Designing a nanobody against a putative HAD superfamily hydrolase from Streptomyces

Target sequence: MELPEDCAGVLLDLDDTLIDFSEASPAALAHVLGPDADFAEWMELTEELYPRFTAGAIGYRELERRRLAALLTRMGRPVPDVPELDAVEAHRRREVESRLRLYPDVLPFLARVRASGRRIGVLSNSDGPQQRRRTEQLGLAPWLDAMTVSGDTGIAKPRREAFALACRRLGVPAARTVHIGDSLEADALGAHGAGLGAVWLHRPHRGPTPPPPARGVAVATTLDALV

Starting nanobody (both chains are numbered sequentially, without antibody-specific numbering): QVQLQESGGGLVQAGGSLRLSCAASGRTFSINVMGWFRQAPGKEREFVAAIQWRGVITNYADSVKGRFTISRDNAKNTVYLQMNSLKPEDTAVYYCAAFAKYGDAPIKTYWGQGTQVTVSS

Computed backbone of the complex, before any changes:
């Protein structure tokens, strides 16, 4: 499915949409905590805690501390003090960052969007400094007209205000903006509810392609067909 | 404003090589990325290659990986495209592009006039 002819800009999610974590995250966890660290449990803890971060109830570092402490407890290992938890998480983040790659369709897609005269922005539910570093290191930053991250603004997807702010920063009206992201609730349904076009990007390694969740929400498995 | 001038196009036999150059002038300090696009007759303009202006990251379309190499000389404000193992399918007008960021403003895209590359069988 191609972007609408009247689409003047795209807002892009980052993690698991443009940035491939599928090998980097489990490898980094195993490197830091050893092969007994269960990545499925790590992801369960992340999913349990992340909504508290996006709601503003805890900061990103507190999310990291609680997740690591909980995993160590499940492993039967002693939980160290906060400075050591922070040091281990910093090490894990460095290992993740050294292993991150973009999905192979990303930079060609950004080039095609740019050539079509459309603007390119990021809208991410994450830590601001982390996402700025990642976009610089992975070669995304020079392609971006704007970047909006919930850790900087205090406003997370799927709130309408998150999309409205990102559209203002991009300089494109919501009705002429398409949001592309991998989360059903935060990205696809959030953008649709905020008056943007919505593409739910369901990468093939995540399983069978789901049906469209609502009229006006497209489902794609790659960025290749969109431009 | 940024002005881009391509050179180095021409006629070459399949399997041959060409090197394209693109010289940038004007307000070049703000350029973040330079690259090459191409357009064959009756086709849409397509991405070929790009390079960070102040970094090491390069990017290539799948159709040219392993055959084309993008490079730059910042002292001359020039980007190059070395094209090896050329195929008739590479026949197109090749356009240089620069992507510039001026403070908080949206990225501005600048295009060259294009240079013709023709690969004969």
């Amino acid at each position: 499915m191609e972007l609408p002819e009247d689409c003047a800009g795209v807002l892009l999610d980052l993690d698991d949409t443009l940035i491939d974590f599928s090998e980097a995250s489990p490898a980094a966890l195993a490197h830091v905590l050893g092969p007994d660290a269960d990545f499925a449990e790590w992801m369960e803890l992340t999913e349990e805690l992340y909504p508290r971060f996006t709601a503003g109830a805890i900061g990103y570092r507190e999310l990291e501390r609680r997740r690591l402490a909980a995993l160590l407890t499940r492993m039967g290992r002693p939980v160290p003090d906060v400075p050591e938890l922070d040091a281990v998480e910093a090490h894990r983040r460095r290992e993740v960052e050294s292993r991150l790659r973009l999905y192979p369709d990303v930079l060609p897609f950004l080039a095609r969007v740019r050539a079509s005269g459309r603007r390119i922005g990021v809208l991410s539910n994450s830590d601001g400094p982390q996402q700025r570093r990642r976009t610089e290191q992975l070669g995304l930053a020079p392609w971006l007209d704007a970047m909006t991250v919930s850790g900087d603004t205090g406003i997370a997807k799927p709130r309408r205000e998150a999309f409205a702010l990102a559209c203002r920063r991009l300089g494109v009206p919501a009705a002429r903006t398409v949001h592309i992201g991998d989360s059903l609730e935060a990205d696809a349904l959030g953008a649709h509810g905020a008056g943007l076009g919505a593409v739910w990007l369901h990468r093939p390694h995540r399983g069978p392609t789901p049906p469209p969740p609502a009229r006006g929400v497209a489902v794609a498995t790659t960025l290749d067909a969109l431009v | 404003q940024v002005q881009l001038q391509e050179s180095g196009g021409g006629l070459v036999q399949a399997g041959g090589s060409l090197r394209l150059s693109c010289a940038a002038s004007g307000r070049t300090f703000s350029i973040n990325v330079m690259g090459w696009f191409r357009q064959a007759p009756g086709k849409e303009r397509e991405f070929v290659a790009a390079i960070q202006w102040r970094g090491v990251i390069t990017n290539y379309a799948d159709s040219v990986k392993g055959r084309f190499t993008i490079s730059r000389d910042n002292a001359k404000n020039t980007v190059y495209l070395q094209m090896n193992s050329l195929k008739p399918e590479d026949t197109a007008v090749y356009y240089c592009a620069a992507f510039a960021k001026y403070g908080d403003a949206p990225i501005k895209t600048y295009w060259g006039q294009g240079t013709q590359v023709t690969v004969s069988s």

All structures and binding changes described here are computed predictions, and none has been measured.

1. Q: What does Val33Ile+Ile107Arg, in CDR1 and CDR3, do to the starting design? A: The variant is predicted to bind more weakly. Originally, binder Val33 rests on target Trp143, while binder Ile107 lies against target Arg114, Trp143, Leu144 and Asp145 and forms a backbone hydrogen bond to Asp145. The variant cannot be placed reliably on the target. A positive charge beside target Arg114 may be unfavorable, but this trial does not separate the two substitutions. The starting design remains the current lead.

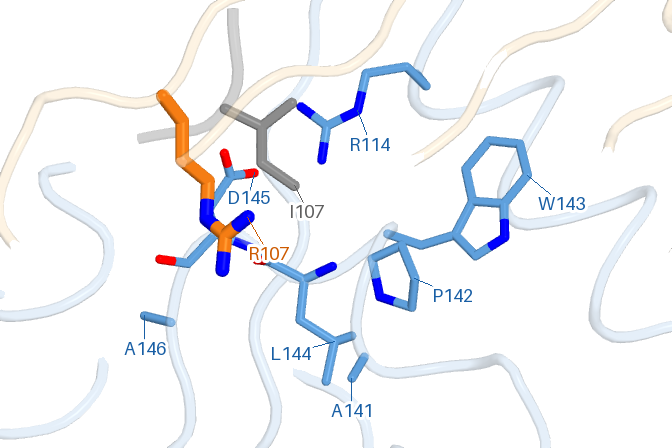
Ile107Arg is overlaid on the earlier pose near target Arg114, Trp143 and Asp145, with the old side chain gray, the new one orange and target residues blue. Here and below, any dashes link polar atoms that lie close in one sampled model; a bond that most other predictions lack is treated as absent in the text.

2. Q: How does Pro106Ile in CDR3 fare? A: The predicted effect is negative. Binder Pro106 sits against Arg119, on a strand of the target, and with isoleucine no dependable binding arrangement emerges. Proline's ring restricts the backbone, so it may hold CDR3 in a shape that isoleucine cannot maintain. Pro106 stays.

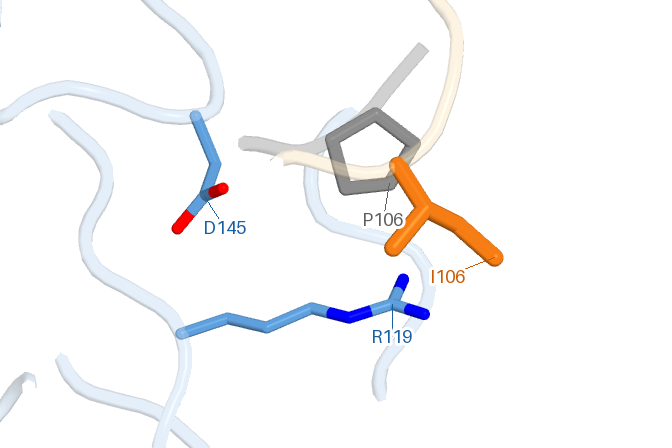
Pro106Ile is overlaid on the earlier pose beside target Arg119 and Asp145.

3. Q: What follows from Ile107Leu in CDR3? A: This design is a better predicted binder. Leucine keeps isoleucine's contacts with target Arg114, Trp143 and Leu144 and the backbone hydrogen bond to Asp145, although it no longer packs against Asp145. Elsewhere, binder Asn32 gains a hydrogen bond to the backbone of target Pro142. Leucine is just as large and nonpolar but branches differently, which may let the loops settle more favorably. The variant becomes the current lead.

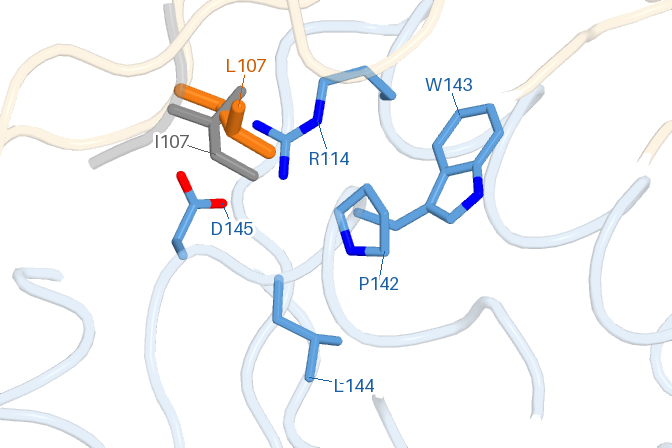
Ile107Leu is shown with target Arg114, Trp143, Leu144 and Asp145.

4. Q: What happens with Gln52Thr+Asn59Phe, both in CDR2? A: The pair is predicted to bind much more weakly. In the current lead, binder Gln52 only grazes target Gly139 and Pro142. Binder Asn59 lies against target Leu107 and Pro108, in a helix, and hydrogen-bonds to the backbone of that leucine. The variant's position on the target is uncertain. Phenylalanine cannot make this bond and may be too bulky, though threonine could also contribute. Neither is kept.

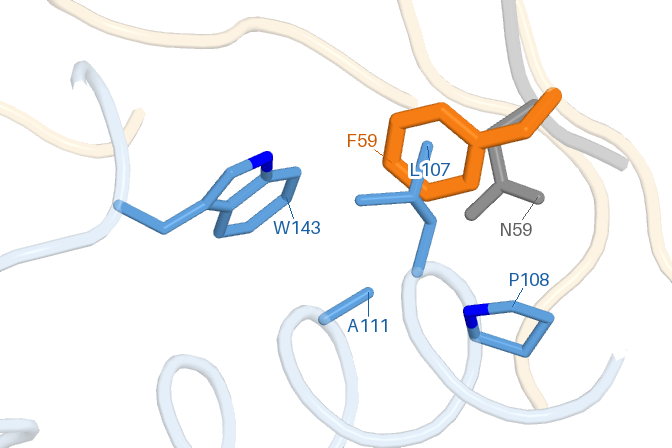
Asn59Phe is shown with target Leu107, Pro108, Ala111 and Trp143.

5. Q: How does Asn59Trp+Leu107Gln, in CDR2 and CDR3, compare with the current lead? A: The predicted effect is strongly negative. Tryptophan puts a large double ring where binder Asn59 meets target Leu107 and Pro108. Glutamine puts a polar amide where the binder's own Leu107 lies against target Arg114, Trp143 and Leu144. No trustworthy complex is obtained. Crowding at the first site or poorer nonpolar packing at the second could be responsible, and both substitutions are dropped.

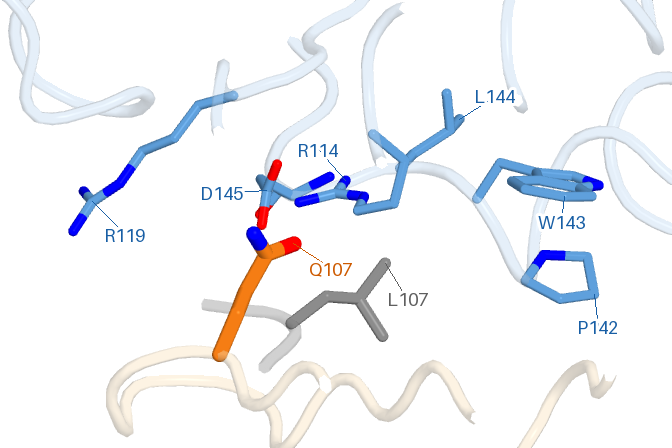
Leu107Gln is overlaid on the earlier pose among target Arg114, Trp143, Leu144 and Asp145.

6. Q: What does Val33Ile in CDR1 do by itself? A: It is predicted to bind much more tightly. Binder residue 33 touches target Pro142 and Trp143 both before and after, so new partners do not explain the gain. Isoleucine's extra carbon probably fills the space against these two rings more completely. This also suggests that arginine was the harmful substitution in trial 1, although the background differs at binder position 107. Ile33 joins Leu107 in the current lead.

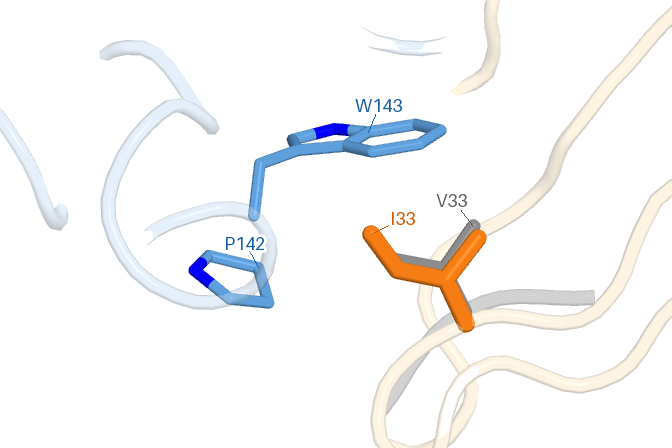
Val33Ile is shown against target Pro142 and Trp143.

7. Q: What is the effect of Ala50Met in CDR2? A: The result is a far poorer predicted binder. The methyl group of binder Ala50 touches target Trp143, whereas the methionine variant has no well-defined placement. Methionine often packs well on aromatic rings, so the likely problem is a lack of room for its longer side chain. Ala50 is retained.

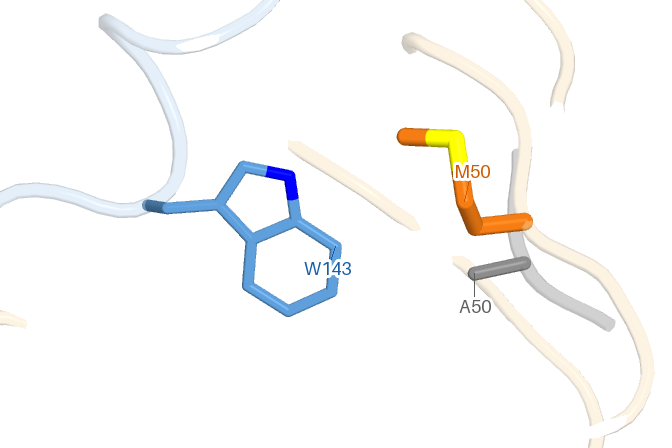
Ala50Met is shown beside target Trp143.

8. Q: Where does Ile33Phe+Ile57Ser, in CDR1 and CDR2, leave the design? A: It is predicted to bind far more weakly. Beforehand, binder Ile33 covers target Pro142 and Trp143, and binder Ile57 rests on target Leu138 and Gly139. Afterwards, the binding geometry is unresolved. Phenylalanine may overfill a space that suits isoleucine, while small, polar serine offers little to a leucine surface. Their effects cannot be told apart, and both isoleucines stay.

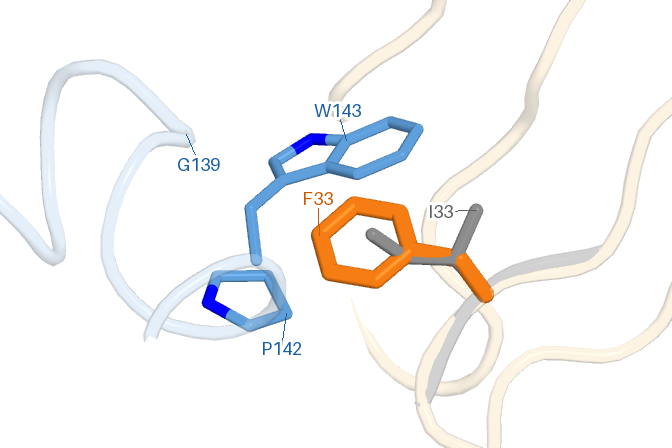
Ile33Phe is overlaid on the earlier pose near target Gly139, Pro142 and Trp143.

9. Q: What comes of Asn59Met alone in CDR2? A: The predicted effect is large and negative. Binder Asn59 touches target Leu107 and hydrogen-bonds to its backbone, but with methionine the nanobody finds no convincing fit. This shows that a substitution at position 59 can be damaging by itself. The cause could be the missing hydrogen bond or the longer side chain. The current lead is unchanged.

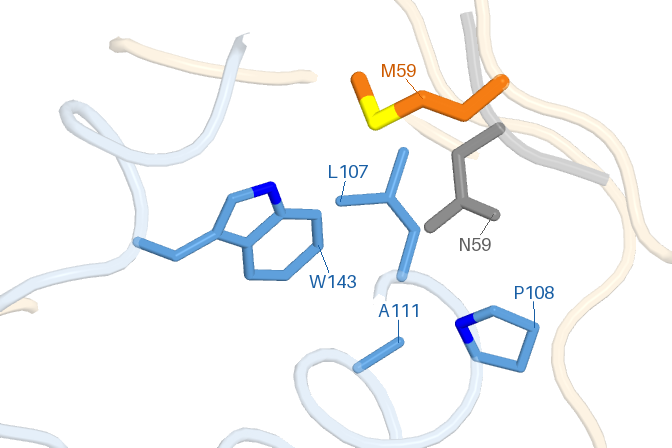
Asn59Met is shown with target Leu107, Pro108, Ala111 and Trp143.

10. Q: How does CDR2 respond to Ala50Pro+Gln52Tyr? A: This variant is a much poorer predicted binder. In the current lead, binder Ala50 contacts target Trp143 and binder Gln52 contacts target Pro142. The variant's contacts cannot be assigned with confidence. Proline lacks a backbone NH and may distort the binder around position 50, while tyrosine adds bulk nearby. Either could matter, and neither is carried forward.

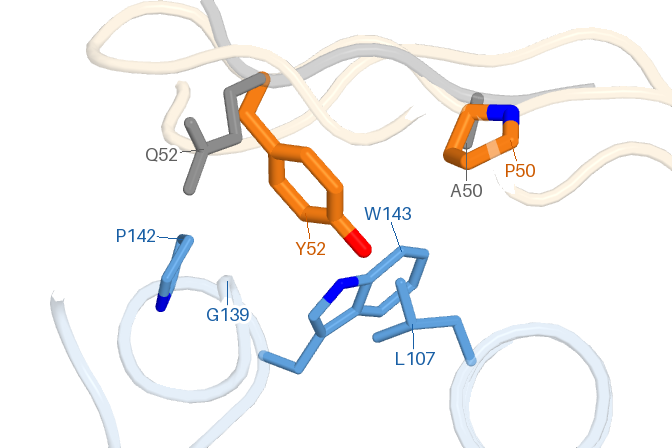
Ala50Pro+Gln52Tyr is overlaid on the earlier pose near target Gly139, Pro142 and Trp143.

11. Q: What does Tyr102Asp+Leu107Ile do in CDR3? A: The design is predicted to bind more tightly. Neither tyrosine nor aspartate at binder position 102 makes a lasting contact with the target. The restored binder Ile107 keeps the packing on target Arg114 and Trp143 and the backbone hydrogen bond to Asp145, but gives up packing on Asp145. Binder Asn32 also loses its hydrogen bond to target Pro142. These contacts do not explain the gain, and neither substitution can be credited alone. Both enter the current lead.

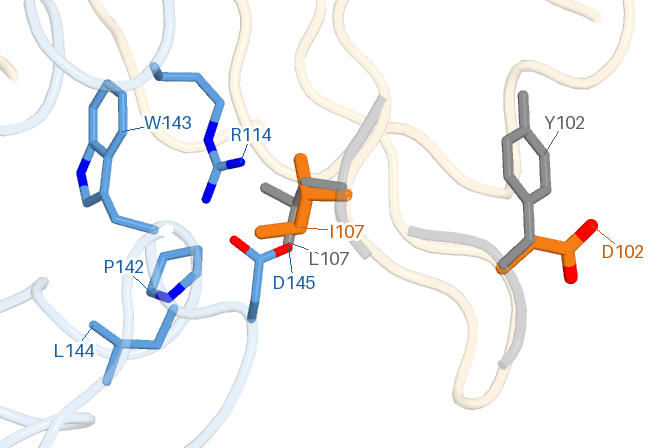
Tyr102Asp+Leu107Ile is shown with target Arg114, Trp143, Leu144 and Asp145.

12. Q: What results from Asn59Leu+Ile107Asn, in CDR2 and CDR3? A: The predicted effect is sharply negative. Leucine removes the amide that binder Asn59 uses to bond to the backbone of target Leu107. Asparagine replaces the hydrocarbon surface that binder Ile107 presents to target Arg114 and Trp143. No reliable pose is found. The outcome resembles trial 5, which also pairs a bulkier residue at 59 with a polar one at 107, but again the causes are entangled. Both are discarded.

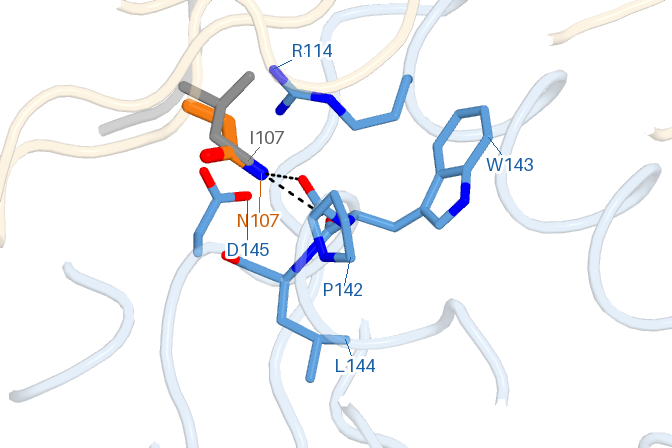
Ile107Asn is shown among target Arg114, Trp143, Leu144 and Asp145.

13. Q: How does Phe99Arg in CDR3 turn out? A: It is predicted to bind much more weakly. The ring of binder Phe99 lies against target Arg114 and Trp143, and the arginine variant cannot be positioned with any certainty. An aromatic ring can pair well with both tryptophan and arginine. Replacing it probably sacrifices that fit and brings like charges together. Phe99 stays.

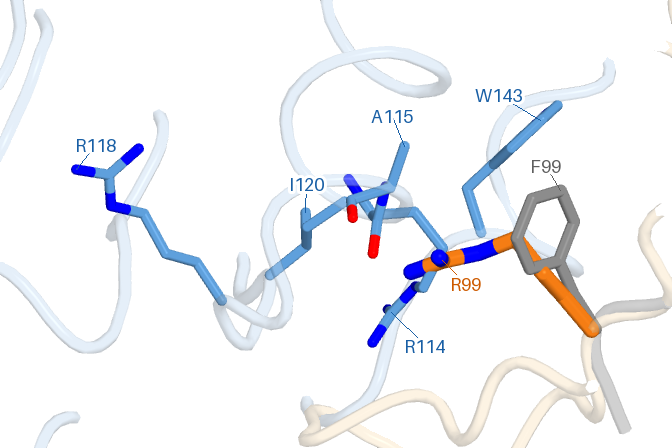
Phe99Arg is overlaid on the earlier pose near target Arg114, Ala115, Arg118 and Trp143.

14. Q: What about Phe99Arg+Pro106Asn, both in CDR3? A: This is a far poorer predicted binder than the current lead. The variant removes the binder ring that meets target Arg114 and Trp143, along with the proline that meets target Arg119, and its placement is doubtful. Since Phe99Arg alone is already very damaging, little can be learned about Asn106 except that it does not rescue the design. Neither is adopted.

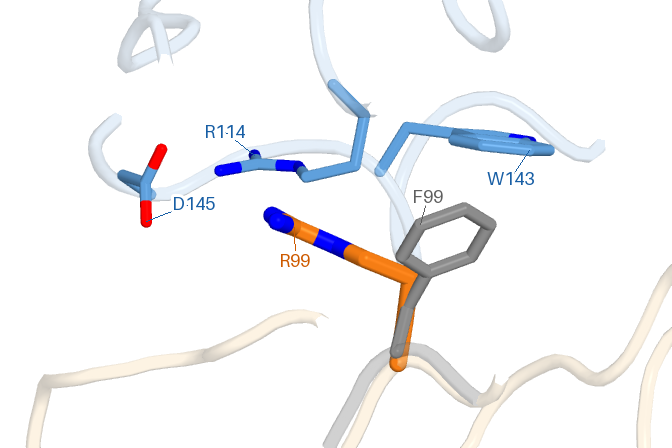
Phe99Arg is overlaid on the earlier pose beside target Arg114, Trp143 and Asp145.

15. Q: What does Asn32Lys+Ile107Tyr, in CDR1 and CDR3, bring? A: The pair is predicted to bind far more weakly. Before the change, binder Asn32 touches target Pro142, and binder Ile107 fits against target Arg114 and Trp143 while bonding through its backbone to Asp145. The variant yields no credible arrangement. Tyrosine may be too large for this site, and lysine adds length and charge next to a nonpolar proline. Either could be at fault, and the current lead stands.

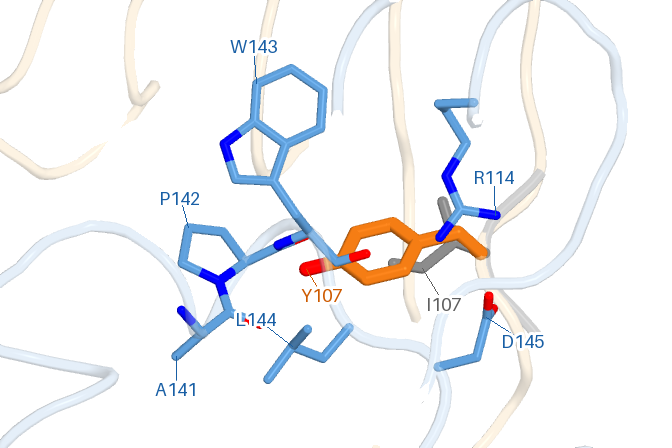
Ile107Tyr is overlaid on the earlier pose among target Arg114, Trp143, Leu144 and Asp145.

16. Q: How does Asn59Ala+Lys101Arg, in CDR2 and CDR3, perform? A: The predicted effect is positive. Binder Ala59 still touches target Leu107 but loses asparagine's hydrogen bond and its contact with Pro108. Binder Lys101 only brushes target Asp145, whereas Arg101 packs against it and hydrogen-bonds to the backbone of Leu144 and Asp145, in a target loop. Binder Asn32 also regains its bond to target Pro142.

   Arginine's several hydrogen-bond donors plausibly suit that loop, though neither substitution is tested alone. The bond from binder position 59 appears dispensable here, which points to bulk as the likelier problem with the earlier replacements. The pair becomes part of the current lead.

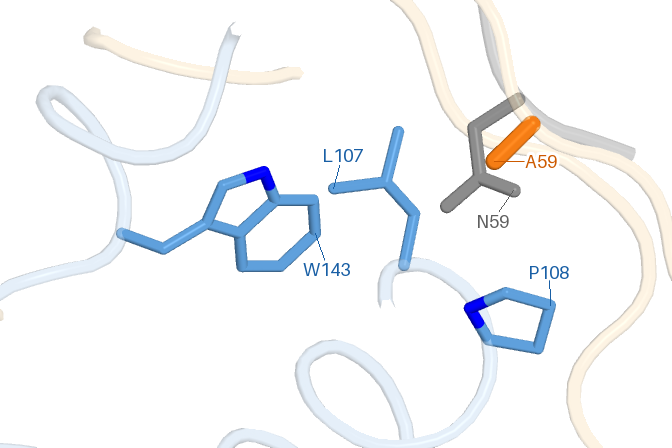
Asn59Ala is shown with target Leu107, Pro108 and Trp143.

17. Q: What does Gln52Tyr in CDR2 do by itself? A: The variant is a poorer predicted binder. Binder Gln52 makes only glancing contact with target Gly139 and Pro142. Tyrosine packs against both and against Trp143, and hydrogen-bonds to Trp143 and the Gly139 backbone. However, binder Asn32 loses its bond to target Pro142, binder Ala50 loses contact with target Trp143, and binder Ile57 loses contact with target Leu138. The large ring seems to gain its contacts by displacing its neighbors. Gln52 is kept.

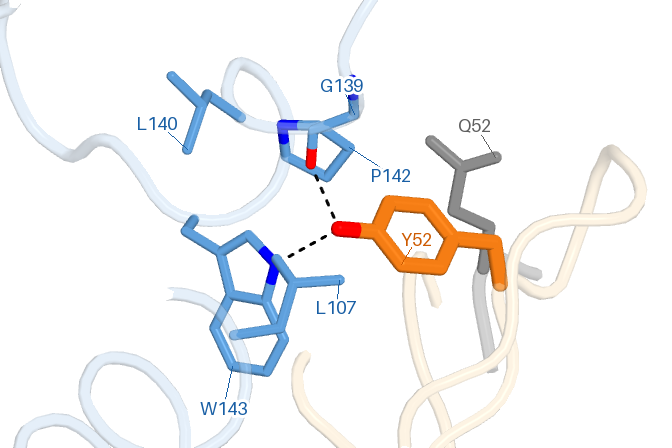
Gln52Tyr is shown with target Gly139, Pro142 and Trp143.

The best design overall comes from trial 16. It carries Val33Ile+Asn59Ala+Lys101Arg+Tyr102Asp, with binder position 107 back at its original isoleucine. It is predicted to bind much more tightly than the starting design, and its interface is modelled with confidence.

Final sequence: QVQLQESGGGLVQAGGSLRLSCAASGRTFSINIMGWFRQAPGKEREFVAAIQWRGVITAYADSVKGRFTISRDNAKNTVYLQMNSLKPEDTAVYYCAAFARDGDAPIKTYWGQGTQVTVSS

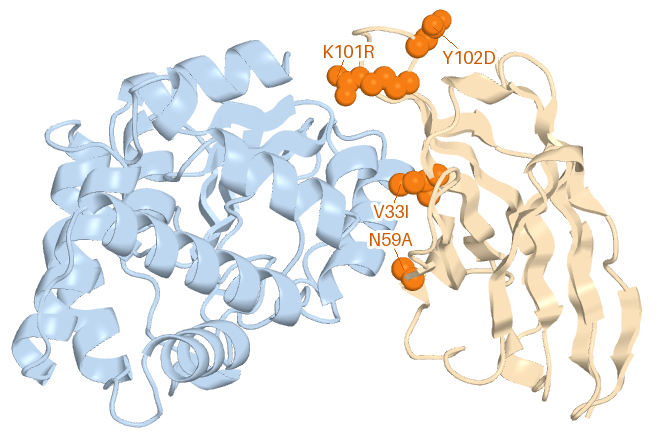
The whole final complex is shown with the target pale blue, the binder pale orange and the side chains that differ from the start as orange spheres.

For this target, the predictions favor close nonpolar packing around its Trp143 and the neighboring Pro142 and Arg114. On the binder, that means isoleucine at 33, the clearest single gain, with small Ala50, aromatic Phe99 and isoleucine or leucine at 107. Binder Ile57 covers target Leu138, Pro106 meets target Arg119, and framework Phe37, Phe47 and Trp111 rest on the target helix bearing Pro108, Ala111 and Ala115.

The favored polar contacts reach the target's backbone: binder Asn32 to Pro142, Arg101 to Leu144 and Asp145, Ile107 to Arg114 and Asp145, and Thr109 to Arg114. Binder position 59 appears to need a compact residue such as alanine or asparagine. Asp102 is retained without a demonstrated role.

The predictions argue against methionine at binder positions 50 and 59, tyrosine at 52, arginine at 99 and isoleucine at 106. Polar, charged or aromatic residues at 107 and phenylalanine at 33 also look unpromising, though they are tested only in pairs. Extra contacts from a larger side chain can come at the expense of those around it.